Designing a minibinder against a Bacilli OmpR family response regulator

The target was a DNA-binding response regulator of the OmpR family, from Bacilli.

Target sequence: MLKRGEHFIELTNKEFELLSVFMKNINRVLTREVLLDQVWGYDSVVETNVVDVYVRHLRNKLNAEDKEQYIQTVRGAGYVMRE

Starting binder: SSALDQVIAMIREGARRGEISEEMAEELIEETRRRLEGEPVQKLGQALLGLAFAVYPLRRKSKGPARSFLRRLIEKIMELVDEAVRAARALAAQ

The predicted pose of the binder on its target:
Amino acid sequence: MLKRGEHFIELTNKEFELLSVFMKNINRVLTREVLLDQVWGYDSVVETNVVDVYVRHLRNKLNAEDKEQYIQTVRGAGYVMRE
Amino acid sequence: SSALDQVIAMIREGARRGEISEEMAEELIEETRRRLEGEPVQKLGQALLGLAFAVYPLRRKSKGPARSFLRRLIEKIMELVDEAVRAARALAAQ
């Protein structure tokens, strides 16, 4: 494992799905509702504040190495991964 | 793996077309091998996502044809992530 180079920080399944949605939508603001639907599913009973919790967890994992904020909050709208 | 071969082929074509430098192509191929070589299908999706994320800041620092190429490369890698996730799920269902 170590001789394969630097490790990507291991993501939980939900963090993986969340980052995948952002990477497919670079420069596109994603609402909490869209993120909930894409990651937890249309018929989920999970509250939208769970999105905020997972975005924070993902953001912390991604920023640990270089402190660059890759996922940005757009107040009143949602989240975006800008180029 | 097939994902490994596809990513490397795309990088080599970008260098052949002059979209990226040979130096950039060598670095991208090395990173691709480092992350993907030997990975089982169950872990390939995470390895590919990690690769896409590694390319993302390089695209931000690039201009012109290289930036456009790296955008297309990220898009291709994300297609391969989806394929790898589907393959892993199909295997787990057996």

All structures were computed, and the effect of each change was inferred from how a prediction model scored the interface, not measured.

Trial 1. The binder changes L49F/G50K, both in helix 3, were predicted to diminish binding greatly. Leu49 had packed against the target's Phe16 and Leu19, while Gly50 had only grazed its Phe8. The variant could not be placed reliably, so its contacts were unknown. Crowding from either larger side chain was a possible cause, and the starting design remained the parent.

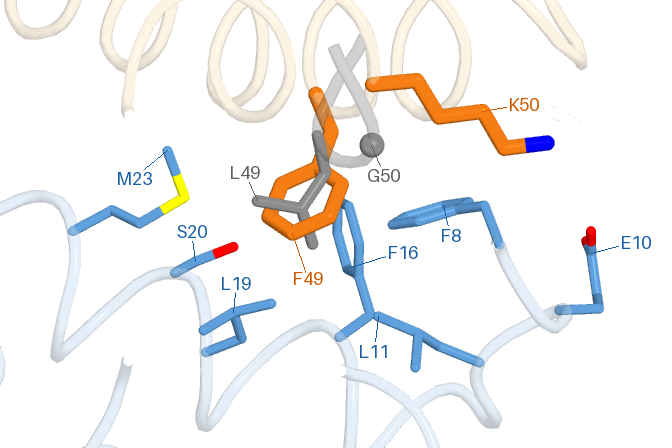
L49F/G50K near the target's Phe8, Phe16 and Leu19, with old side chains gray, new ones orange and target residues blue. Only one of the repeated predictions is pictured each time, with dashes for its possible hydrogen bonds; a bond that most other predictions lack is treated as absent in the text.

Trial 2. E39Q/F53L left the score about level, and the parent was kept. In helix 3, Phe53 had contacted the target's Phe8, Leu62, Tyr70 and Met81; leucine reached only Leu62 and Tyr70. The binder's Gln39, in a loop, brushed Phe8, and its Leu28 and Leu58 picked up the target's Leu2. An aromatic ring at position 53 seemed dispensable.

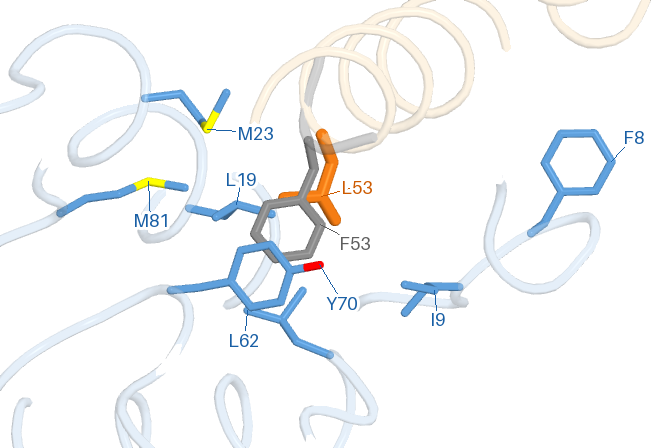
F53L beside the target's Phe8, Leu62, Tyr70 and Met81.

Trial 3. G45A/G50M was superior by the score and became the parent. Both helix 3 glycines had made only glancing contact. Now Ala45 packed against the target's Phe16, and Met50 against its Ile9. Added nonpolar contact may have helped, as may the replacement of glycine, which tends to destabilize helices. Neither change could be credited alone.

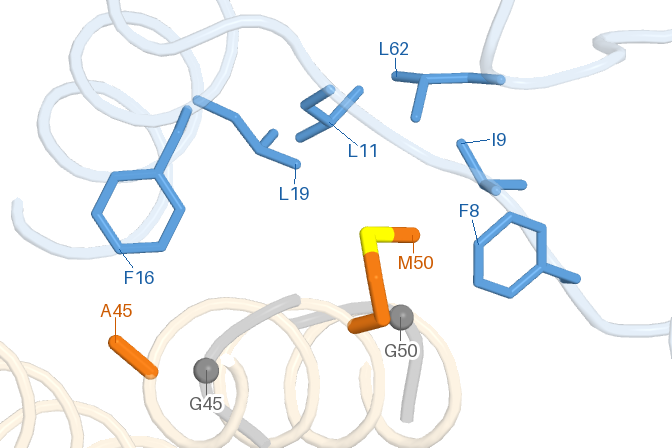
G45A/G50M with the target's Phe8, Ile9 and Phe16.

Trial 4. L49V/M50Y proved far inferior by the score. Val49 still met the target's Phe16 and Leu19, but Tyr50 lay against Leu11 instead of Ile9. The binder also lost the contact of Ala45 with the target's Phe16 and the hydrogen bond from Gln46 to the target's Leu11 backbone. A shorter side chain beside a bulkier one may have reseated helix 3.

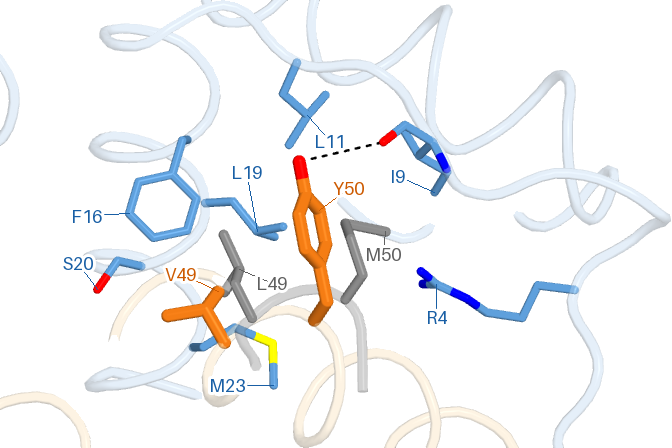
L49V/M50Y among the target's Ile9, Leu11, Phe16 and Leu19.

Trial 5. With R34A/L49Y, predicted binding was sharply diminished. In the parent, Arg34 of helix 2 rested on the target's His7, and Leu49 on its Phe16 and Leu19. No dependable complex emerged for the variant. As in trial 1, a ring at position 49 may not have fitted, though removing the arginine could also have mattered.

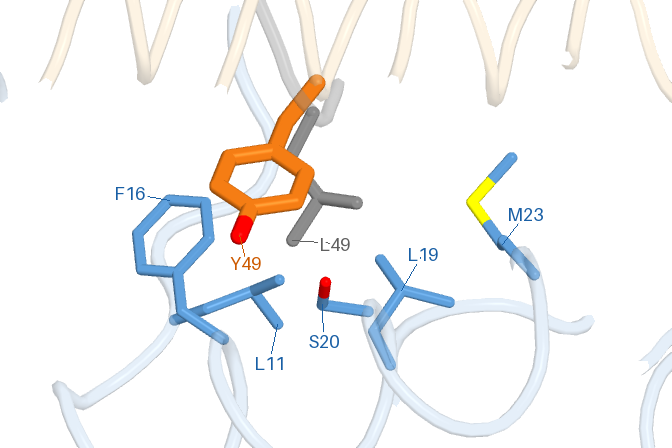
L49Y near the target's Phe16 and Leu19.

Trial 6. R35E/F53W was inferior to the parent by the score. Helix 2 lost the faint contact of Arg35 with the target's His7. Trp53 kept the target's Leu62, Tyr70 and Met81 and added Leu19, so wider contact did not bring a better result. The bulk of tryptophan or the charge reversal at position 35 might have been responsible.

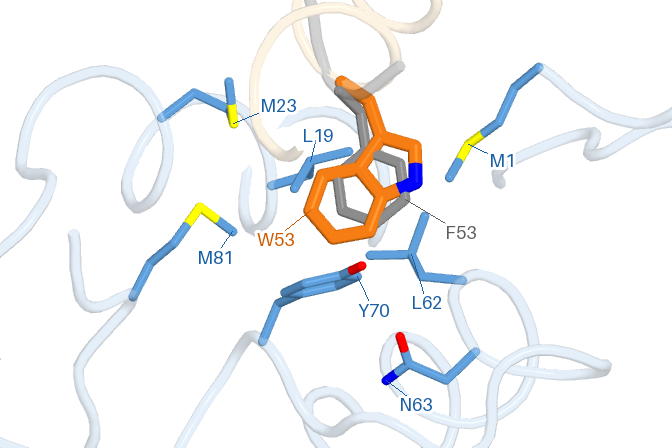
F53W with the target's Leu19, Leu62, Tyr70 and Met81.

Trial 7. The helix 4 changes R67N/V81Y were predicted to diminish binding severely. Asn67 gave up the arginine's salt bridge to the target's Glu83, and Tyr81 contacted the target's Ser20, whereas valine had packed on Phe16. The binder's Ala45 also left Phe16, and its Gln46 lost the backbone hydrogen bond. Both the missing charge pair and the disturbed packing were plausible causes.

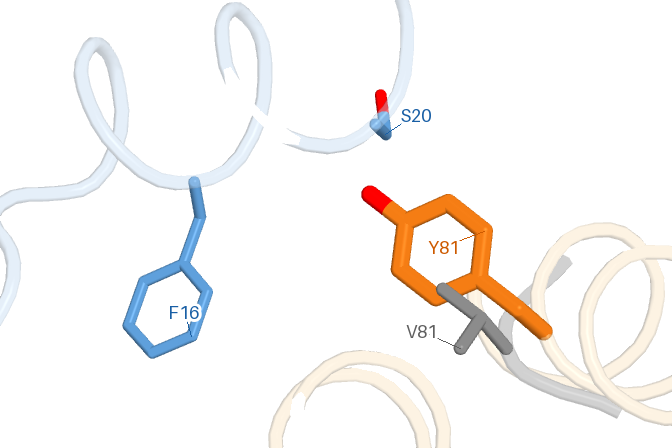
V81Y beside the target's Phe16 and Ser20.

Trial 8. R35I/R60Q made no real difference to the score, so the parent stood. Ile35 only skimmed the target's Arg4. In helix 3, Gln60 still lay against the target's Glu83 but lacked the arginine's hydrogen bond to the Gln69 backbone. Neither that bond nor these two positive charges appeared essential.

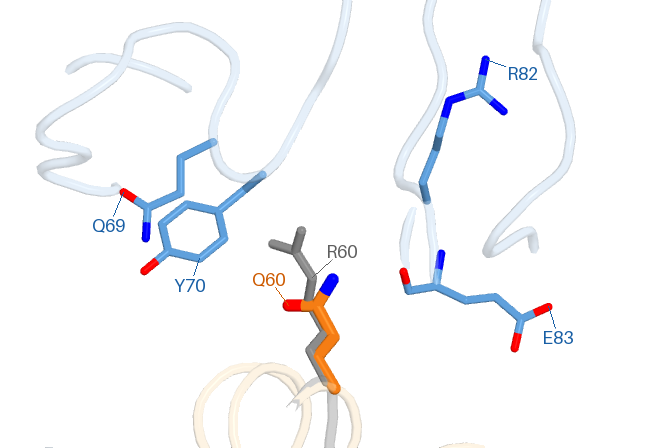
R60Q near the target's Gln69 and Glu83.

Trial 9. By the score, L49F/Y56E was greatly inferior. The parent's Tyr56, in helix 3, packed against the target's Ile26, Tyr70, Met81 and Arg82 and hydrogen-bonded to the Arg82 backbone. The variant had no trustworthy binding arrangement. Glutamate would be a poor match for that largely nonpolar patch, but Phe49 had already accompanied such a result, so the effects could not be separated.

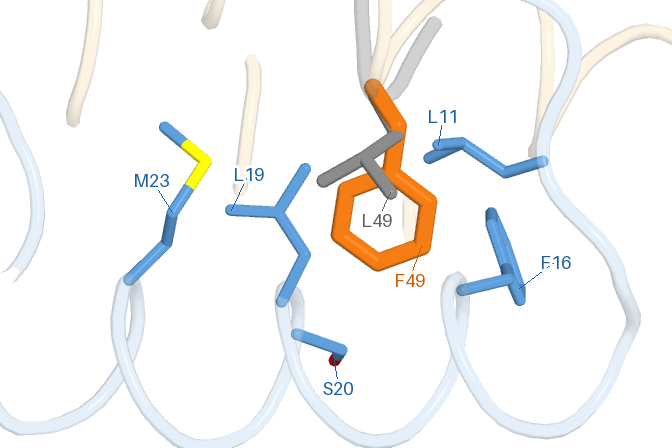
L49F with the target's Leu11, Phe16 and Leu19.

Trial 10. Q46R/R60Y was neither superior nor inferior by the score, and was not adopted. In helix 3, Arg46 preserved the glutamine's hydrogen bond to the target's Leu11 backbone and its contact with Phe16, and added a hydrogen bond to Asn13. Tyr60 lost the bond to the target's Gln69 and scarcely reached Glu83. Position 60 again looked permissive.

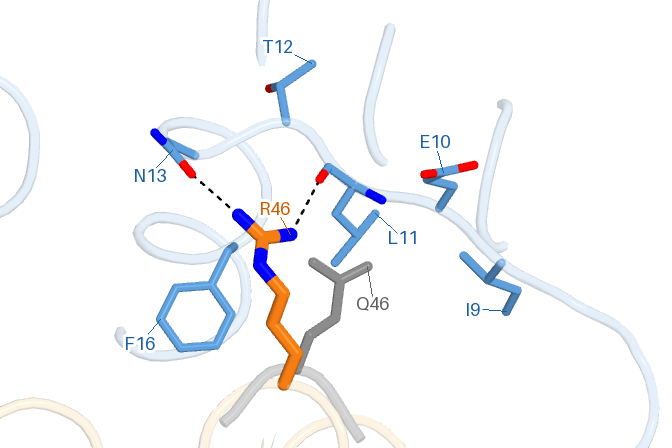
Q46R beside the target's Leu11, Asn13 and Phe16.

Trial 11. L49F/R60F was expected to diminish binding drastically. The parent's contacts, from Leu49 to the target's Phe16 and Leu19 and from Arg60 to its Gln69 and Glu83, gave way to an uncertain placement. Since position 60 had accepted glutamine and tyrosine, Phe49 was the likelier cause. Every variant with a ring there had fared this way.

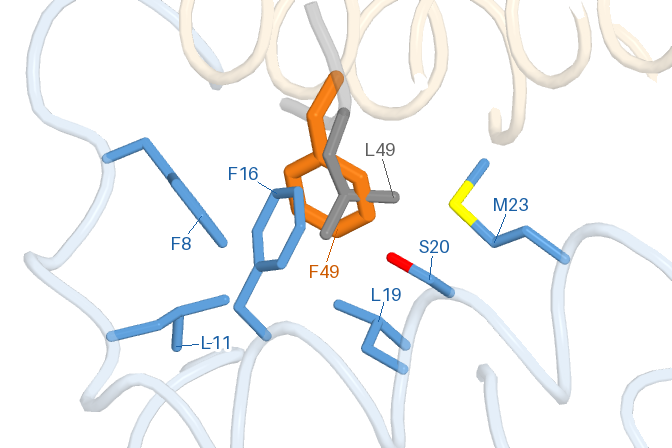
L49F among the target's Phe16, Leu19 and Met23.

Trial 12. The score ranked R34P/A52Y as far inferior. Pro34 lost the contact with the target's His7, while Tyr52 in helix 3 pressed on the target's Met23, which alanine had hardly reached. The binder shifted, separating its Gln46 from the target's Phe16 and its Tyr56 from Met81. Proline may have distorted helix 2, or tyrosine may have wedged the surfaces apart.

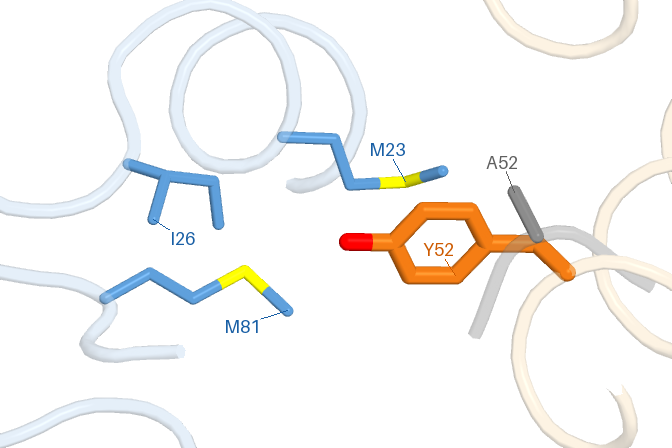
A52Y near the target's Met23, Ile26 and Met81.

Trial 13. A45E/M78F brought a large predicted drop in binding. Glu45 still touched the target's Phe16, but set a charged side chain beside a nonpolar ring. In helix 4, Phe78 kept the methionine's contacts with the target's Met23 and Lys24 but lost Ser20. The binder's Val81 also came off Phe16, suggesting that one or both changes had upset the fit there.

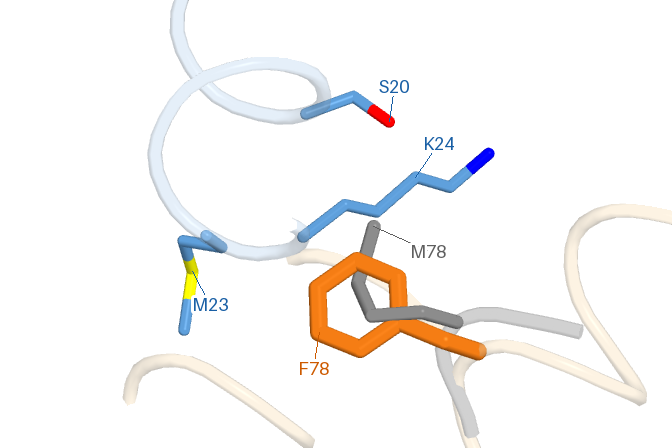
M78F with the target's Ser20, Met23 and Lys24.

Trial 14. Predicted binding was essentially unchanged by F53Y/V81L, and the parent stayed. Tyr53 held the same contacts with the target's Leu62, Tyr70 and Met81, and Leu81 remained on its Phe16. Unlike the tyrosine of trial 7, leucine at position 81 preserved the original packing, consistent with a preference for aliphatic side chains.

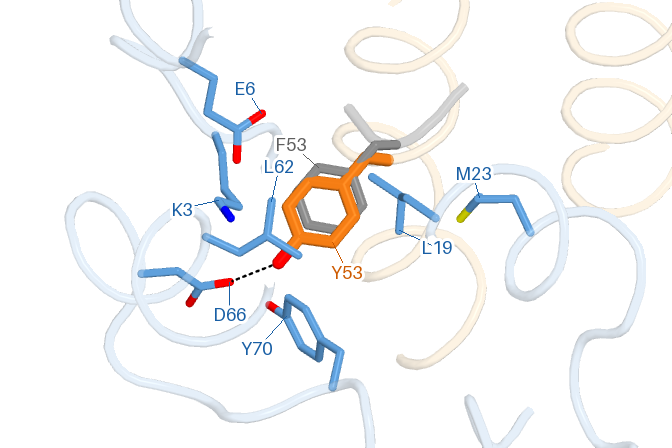
F53Y beside the target's Leu62 and Tyr70.

Trial 15. R34K/A52V was markedly inferior by the score. Lys34 failed to keep the contact with the target's His7, while Val52 packed on its Met23, and the binder's Phe53 gained the target's Leu19 and Met23. These contacts did not explain so large a loss. As in trial 12, Arg34 was replaced and Ala52 enlarged together, leaving both under suspicion.

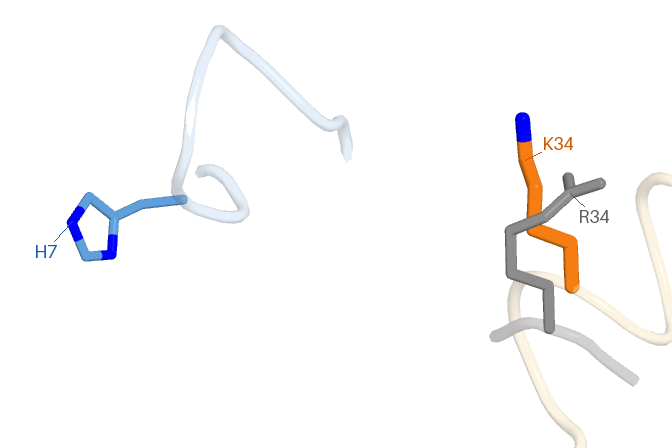
R34K next to the target's His7.

Trial 16. Q46F/F53I scored on a par with the parent, which was retained. Phe46 packed against the target's Leu11 and Phe16 without the glutamine's hydrogen bond. Ile53 kept the target's Tyr70 but traded Leu62 and Met81 for Leu19 and Met23. Nonpolar contact apparently could stand in for the bond, so its loss alone probably did not account for earlier declines.

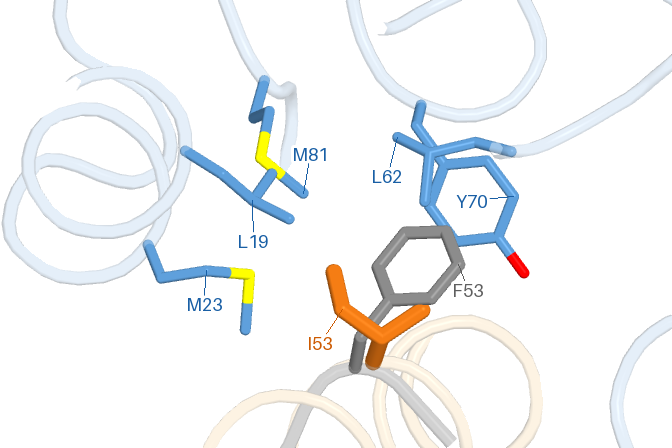
F53I among the target's Leu19, Met23, Leu62, Tyr70 and Met81.

Trial 17. A66R/I74R, both in helix 4, was predicted to boost binding and was carried forward. Ile74 had only brushed the target's Met23; Arg74 packed against Met23 and Ile26 and hydrogen-bonded to the Met23 backbone. The binder's Leu49 and Tyr56 also gained contact with Met23. Arginine's long nonpolar stem and polar tip seemed to suit this site. Position 66 had no lasting target contact before or after, making Arg74 the likelier contributor, though it was not tested alone.

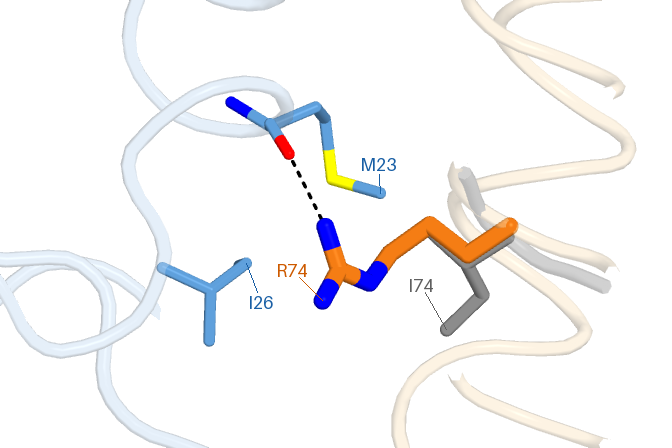
I74R with the target's Met23 and Ile26.

The best design carried G45A/G50M/A66R/I74R. It was far superior to the start by the score, and its interface was predicted with confidence.

Final binder: SSALDQVIAMIREGARRGEISEEMAEELIEETRRRLEGEPVQKLAQALLMLAFAVYPLRRKSKGPRRSFLRRLREKIMELVDEAVRAARALAAQ

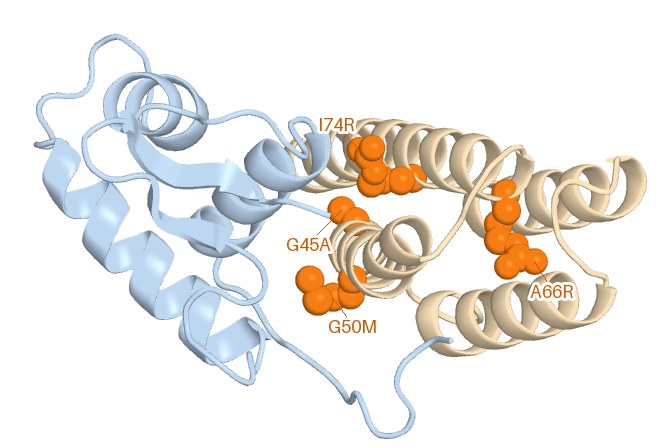
The final complex, with the target pale blue, the binder pale orange and side chains that differ from the start as orange spheres.

The predictions favor a closely fitted, mostly nonpolar face on binder helices 3 and 4. Around the target's Phe16 and Leu19, that means leucine at binder position 49, alanine at 45 and aliphatic side chains at 81 and 85. The best design also placed Met50 on the target's Ile9, Tyr56 across its Ile26, Tyr70 and Met81, and Met78 against its Ser20, Met23 and Lys24. Position 53 accepted phenylalanine, tyrosine, leucine or isoleucine near the target's Tyr70, and positions 46 and 60 allowed both polar and aromatic side chains.

For polar contacts, the predictions favor arginine at binder position 74 to reach the target's Met23 backbone. The final model also retained salt bridges from the binder's Arg59 and Arg67 to the target's Glu83, and from its Asp82 to the target's Lys24.

The clearest thing to avoid is an aromatic ring at position 49. Replacing Arg34 or Arg67, enlarging Ala52, and introducing glutamate at 35, 45 or 56, valine at 49, lysine or tyrosine at 50, tryptophan at 53, phenylalanine at 78 or tyrosine at 81 all accompanied poorer predictions. Each came with a second change, so these are cautions rather than rules.